An asparagine at the end of a helix, flanked by acidic side chains, marks the site on this target, a bacterial SnoaL-like domain-containing protein. The binder is a nanobody, numbered sequentially along its chain rather than by an antibody scheme. Every structure and outcome here is a computed prediction, and none comes from an experiment.

Target: MSMENQKDITLQFNEAITNQDIDGLAVLMTDDHVFIDSANTEFRGKDKALQAWQGFFEAFPEYKNVFDQVEAKTDTVVILGHSICPSNKELDGPAIWTAKVEGDKLAEWRVYEDTSENRKKLGIAG

Starting nanobody: QVQLQESGGGLVQAGGSLRLSCAVSGSISSLLSVGWYRQAPGKQREFVASIYSTGRTLYRDSVKGRFTISRDNAKNTVYLQMNSLKPEDTAVYYCNARPPRSERTKGSERYWGQGTQVTVSS

The asparagine is target N19. The nanobody's CDR2 lies along the helical surface from target D8 to L28, its CDR3 reaches target T18 to D23 and the loop around P61, and its framework meets target D23, V27, D104 and K105. Each step mutates the template, the best design so far, and is compared with it.

## Step 1: Y52Q

What does Y52Q do in CDR2? The nanobody is predicted to bind much more weakly. Binder Y52 rests against target E15 and N19 and hydrogen-bonds to D21, whereas the glutamine variant cannot be placed reliably. Glutamine can form hydrogen bonds too, but probably lacks the broad, rigid surface needed here.

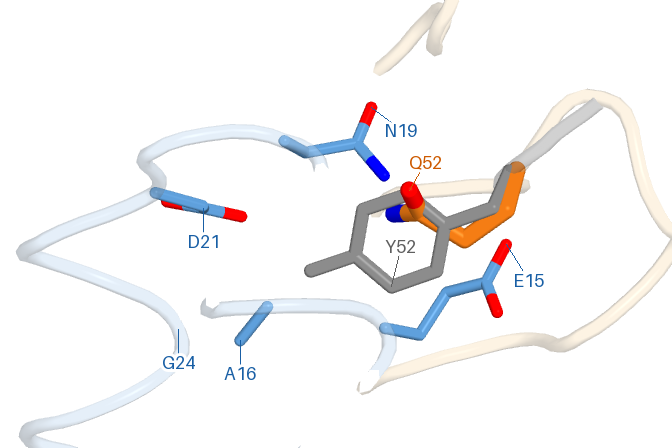
Y52Q, laid onto the earlier pose near target E15, N19 and D21, with the old side chain gray, the new one orange and target residues blue. The close-ups each come from a single predicted structure, whose polar contacts are dashed; the text counts only contacts that most of the models share.

## Step 2: Y52R

How does Y52R compare? Its predicted effect is strongly negative, and the binding geometry is uncertain. A positive charge might seem suited to target E15 and D21, but both replacements suggest that the shape of tyrosine's ring matters more than polarity alone.

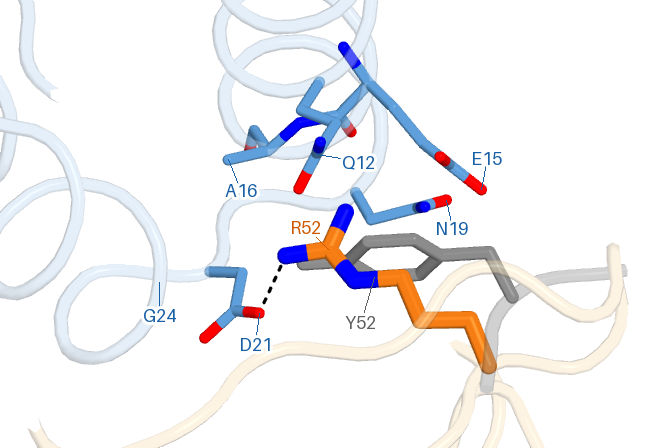
Y52R beside target E15, N19 and D21.

## Step 3: S50A

What follows from S50A in CDR2? It is computed to be unfavorable, with no dependable placement on the target. Binder S50 only grazes target D21, so its contacts explain little. Alanine lacks the hydroxyl, which may help keep the surroundings of that carboxylate polar.

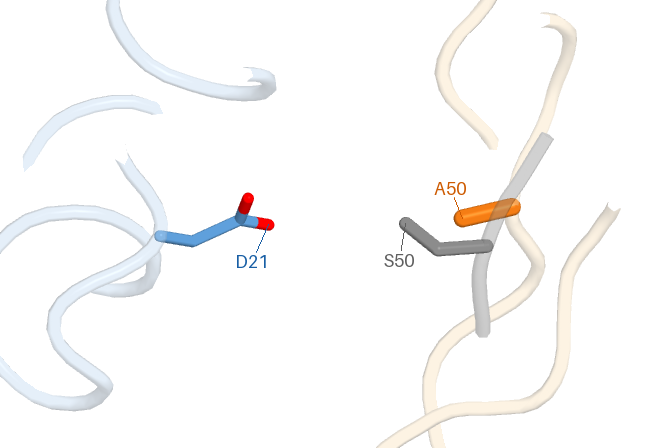
S50A next to target D21.

## Step 4: R56K

Does R56K change the prediction? Yes, the variant is predicted to bind more weakly. Binder R56, in CDR2, forms a salt bridge with target D8 and leans on L11. Lysine preserves the charge but yields no trustworthy arrangement, so a positive charge is evidently not enough.

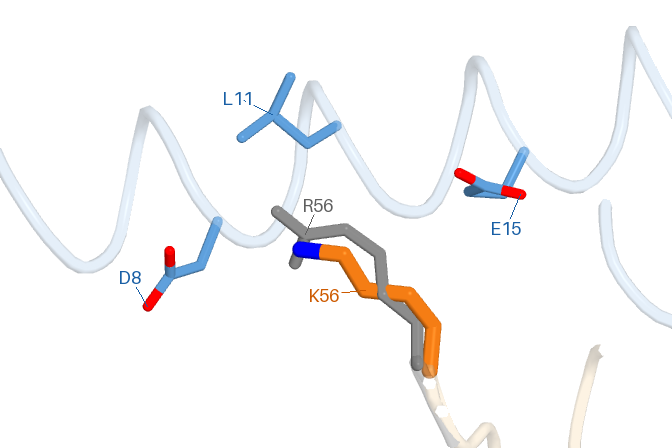
R56K with target D8, L11 and E15.

## Step 5: R98H

What happens with R98H in CDR3? The predicted effect is negative. Binder R98 hydrogen-bonds to the backbone of target N19 and Q20, where the helix ends and carbonyl oxygens are likely to be available. Histidine leaves the complex poorly defined, perhaps because it is too short to reach them.

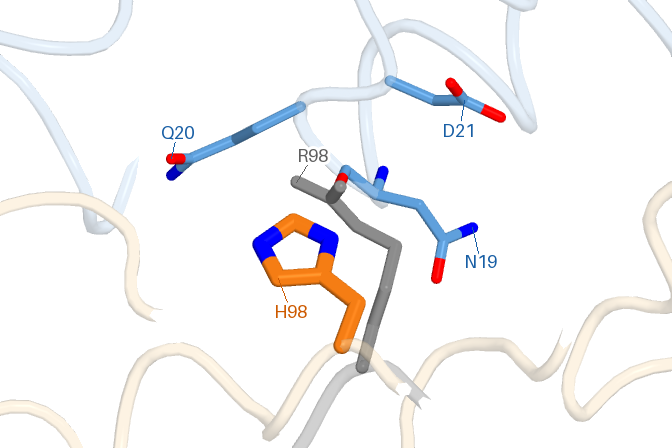
R98H near target N19, Q20 and D21.

## Step 6: R98Q

And R98Q? This too is computed to be unfavorable, without a settled binding mode. Glutamine can donate hydrogen bonds, but it is neutral and shorter than arginine, and presumably cannot reproduce the hold on the target backbone.

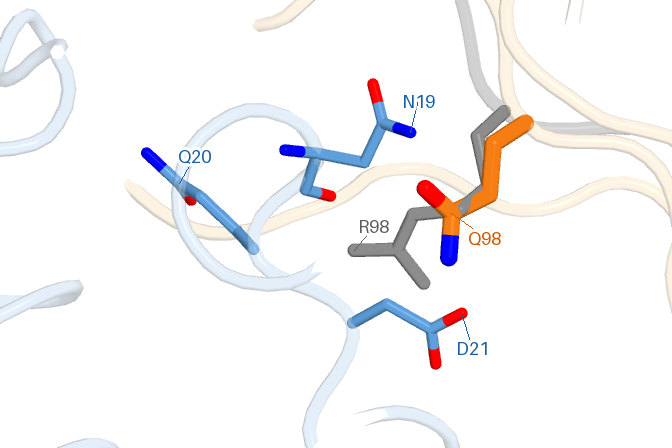
R98Q near target N19, Q20 and D21.

## Step 7: L32I

How does L32I fare in CDR1? It is predicted to bind far more weakly, and its position on the target is unresolved. Binder L32 merely brushes target N19, which cannot account for so large a change. Isoleucine branches close to the backbone and might disturb the loop's shape.

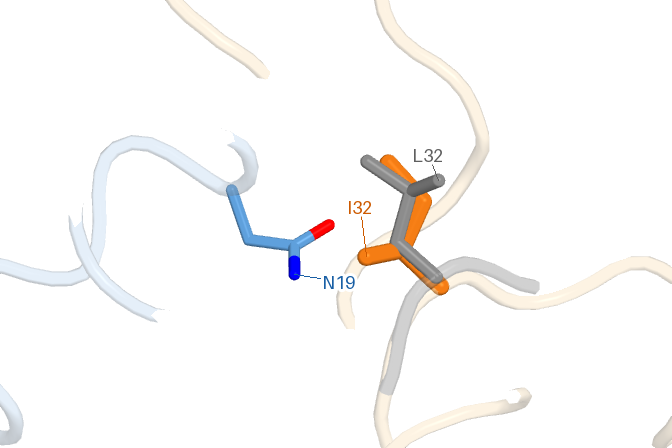
L32I beside target N19.

## Step 8: L32F

What about L32F? The predicted effect is neutral. Binder F32 makes no lasting contact with the target. Elsewhere, binder S33 gains a hydrogen bond to target N19, while binder R101 gains packing against target Y63 and loses its bond to the T18 backbone. Bulk is apparently tolerated at position 32, and the template stays as it is.

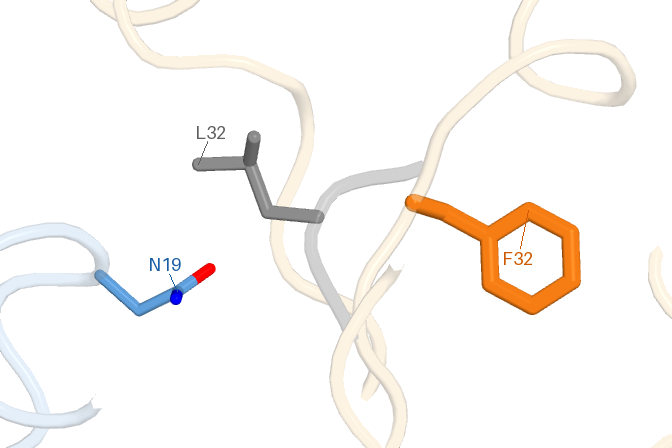
L32F beside target N19.

## Step 9: G107Q

Does G107Q in CDR3 matter? Predicted binding is essentially unchanged. Neither glycine nor glutamine engages the target consistently, so this part of the loop seems to accept a side chain without profiting from it. The mutation is not kept.

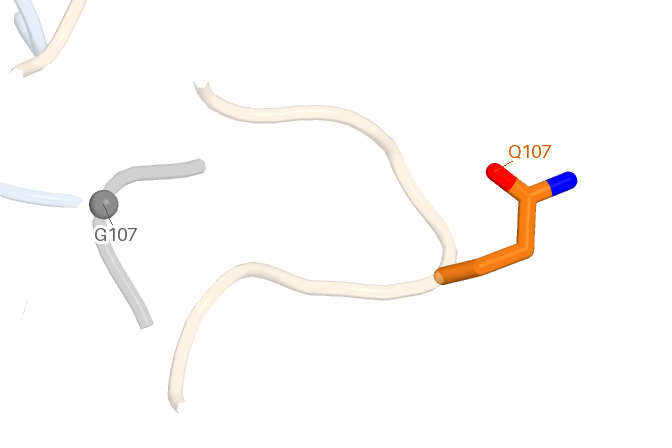
G107Q, with the old binder laid onto the new pose and no target residue close enough to draw.

## Step 10: Y59L+R98K

What is the result of Y59L+R98K? The pair is computed to be unfavorable, and no reliable complex emerges. Binder Y59, in CDR2, only skims target V27, while binder R98 bonds to the backbone of target N19 and Q20. Lysine lacks arginine's forked array of donors, which would fit the earlier results at 98, but the two mutations cannot be judged separately.

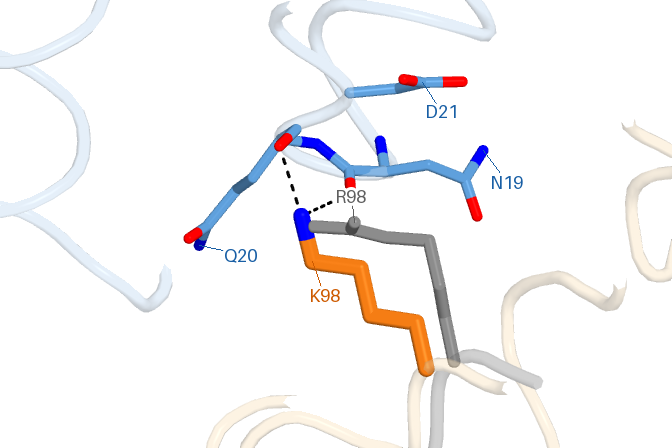
R98K near target N19, Q20 and D21.

## Step 11: R110Y

What does R110Y do in CDR3? Its predicted effect is large and negative. Binder R110 forms a salt bridge with target D23, and the tyrosine variant has no credible placement. A neutral ring cannot supply that ion pair, which suggests that D23 needs a positive partner alongside its hydrogen bond from binder Y37.

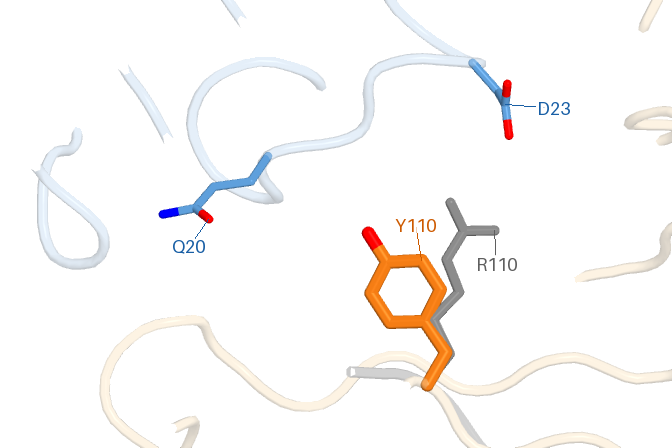
R110Y, laid onto the earlier pose near target Q20 and D23.

## Step 12: R104L

How does R104L in CDR3 turn out? It is computed to be about neutral and is not adopted. Binder R104 lies at the fringe of target N19 and Q20, and leucine makes no persistent contact, although binder Y52 gains packing against target D21. In this template the arginine seems to contribute little.

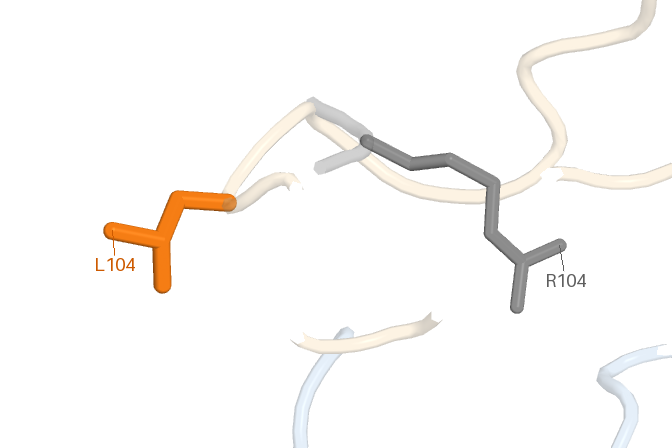
R104L, with the old binder laid onto the new pose and no target residue within drawing range.

## Step 13: R101P

What comes of R101P in CDR3? The variant is predicted to bind more tightly and becomes the template. Binder R101 hydrogen-bonds to the backbone of target T18 and P61 and lies against T18 and E62. Proline gives up the bonds but retains the packing.

Meanwhile, binder S33 settles against target N19, and target D21 gains a hydrogen bond from binder S50 and packing from Y52. Proline restricts the backbone, so it may hold CDR3 in a shape that seats the nanobody better.

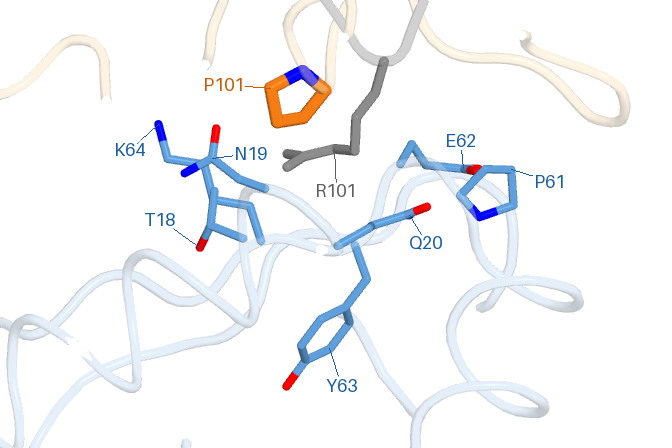
R101P among target T18, N19, Q20, P61 and E62.

## Step 14: R104D

What does R104D do to this template? It is computed to be strongly unfavorable, leaving the complex ill defined. With P101 present, binder R104 bonds to the backbone of target T18 and P61, as R101 did before, and packs against N19, Q20 and P61. Aspartate cannot donate those bonds and may be repelled by target E62. Leucine was tolerated before R104 took on this role, so both charge and context could matter.

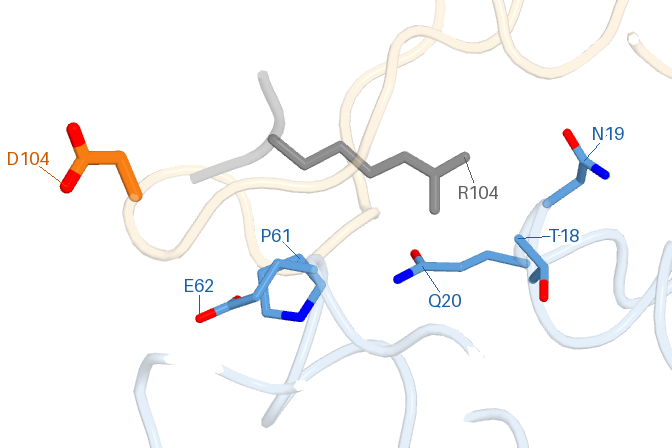
Binder R104D, laid onto the earlier pose near target T18, P61 and E62.

## Step 15: R56M

How does R56M fare? The predicted effect is positive, and the template now carries R56M+R101P. Binder R56 pairs with target D8 and touches L11 and E15, whereas methionine lies against Q12 and E15. The gain comes despite losing the salt bridge, along with the contacts of binder S33, S50 and P101 with target N19, D21 and E62, respectively.

Given the lysine result, this spot may reward snug packing more than charge. Methionine can plausibly cover the hydrocarbon portions of these polar side chains without burying a charged tip.

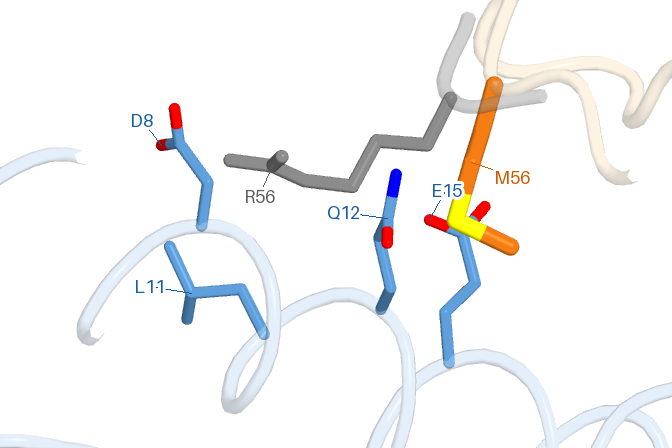
R56M with target D8, L11, Q12 and E15.

## Step 16: L58Y

What follows from L58Y in CDR2? It is predicted to bind more weakly. Binder L58 sits against target G24, V27 and L28. Tyrosine keeps these contacts, extends to Q12 and A16, and hydrogen-bonds to the Q12 backbone. The backbone of binder T57 also gains a bond to target Q12, but binder T54 loses its bond and packing with target E15. The added contacts do not explain the decline, though confining a hydroxyl in this largely nonpolar patch may carry a cost.

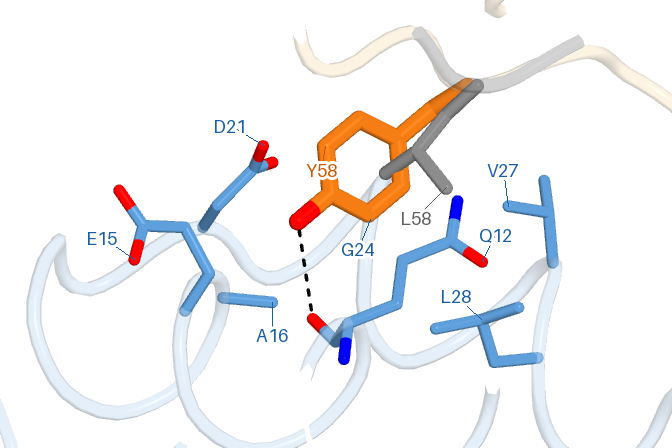
L58Y among target Q12, A16, G24, V27 and L28.

## Step 17: L58M

And L58M? Predicted binding stays about level, so leucine remains. Methionine keeps target L28 and reaches Q12, but leaves G24 and V27. Binder M56 picks up target L11, binder P101 picks up target P61, and the backbone of binder T57 bonds to target Q12. The flexible chain seems to trade one set of contacts for another.

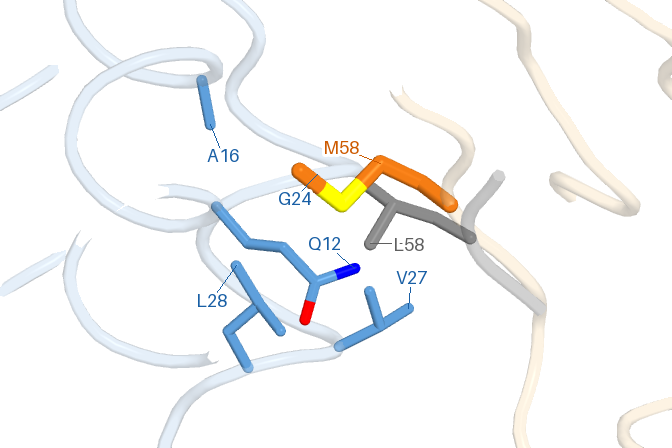
L58M among target Q12, G24, V27 and L28.

## Step 18: L32N+L58F

What does L32N+L58F do? The combination is computed to be favorable and becomes the template. Binder L32 packs against target N19 in the preceding design, and asparagine adds a hydrogen bond, amide to amide. Binder F58 covers target G24, V27 and L28, as leucine does, and also Q12 and A16.

As with tyrosine, binder T57 gains its backbone bond to target Q12 and binder T54 loses target E15, so that loss alone is unlikely to explain step 16. A ring without a hydroxyl may suit the patch better, but neither mutation is tested alone, and the credit belongs to the pair.

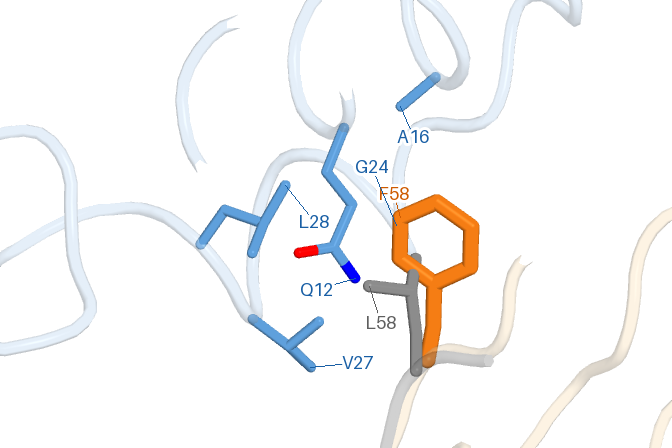
L58F among target Q12, A16, G24, V27 and L28.

## What the target wants

The best design carries L32N+R56M+L58F+R101P. It is predicted to bind far more tightly than the starting nanobody, with a confidently modelled interface.

Final nanobody: QVQLQESGGGLVQAGGSLRLSCAVSGSISSLNSVGWYRQAPGKQREFVASIYSTGMTFYRDSVKGRFTISRDNAKNTVYLQMNSLKPEDTAVYYCNARPPPSERTKGSERYWGQGTQVTVSS

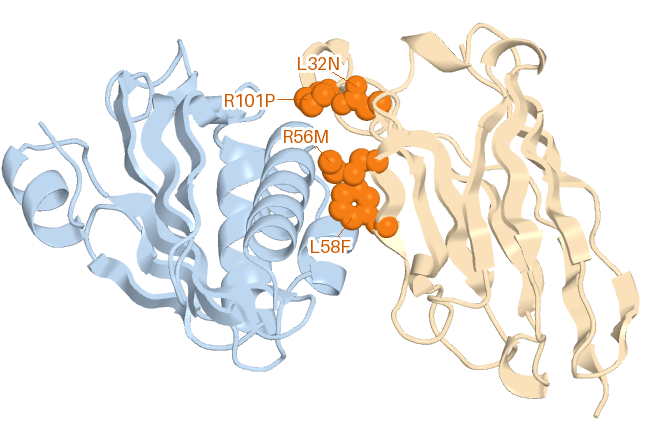
The final complex, with the target pale blue, the binder pale orange and the side chains that differ from the start as orange spheres.

The predictions favor a polar core built on binder Y52 against target E15, A16, N19 and D21, binder R98 at the backbone of target N19 and Q20, and binder R110 paired with target D23. In the framework, where no mutations are tried, binder Y37 and F47 also meet target D23, and binder D61 pairs with target K105.

Around this core, they favor methionine at binder 56 against target Q12 and E15, and proline at 101, which ends up against target Q20. Binder R104 stays, now bonded to the target N19 backbone. Phenylalanine at 58, over the nonpolar patch, is favored together with asparagine at 32, facing target N19.

They argue against replacing binder Y52, R98 or R110, removing the S50 hydroxyl, or introducing isoleucine at 32, lysine at 56, tyrosine at 58 or aspartate at 104.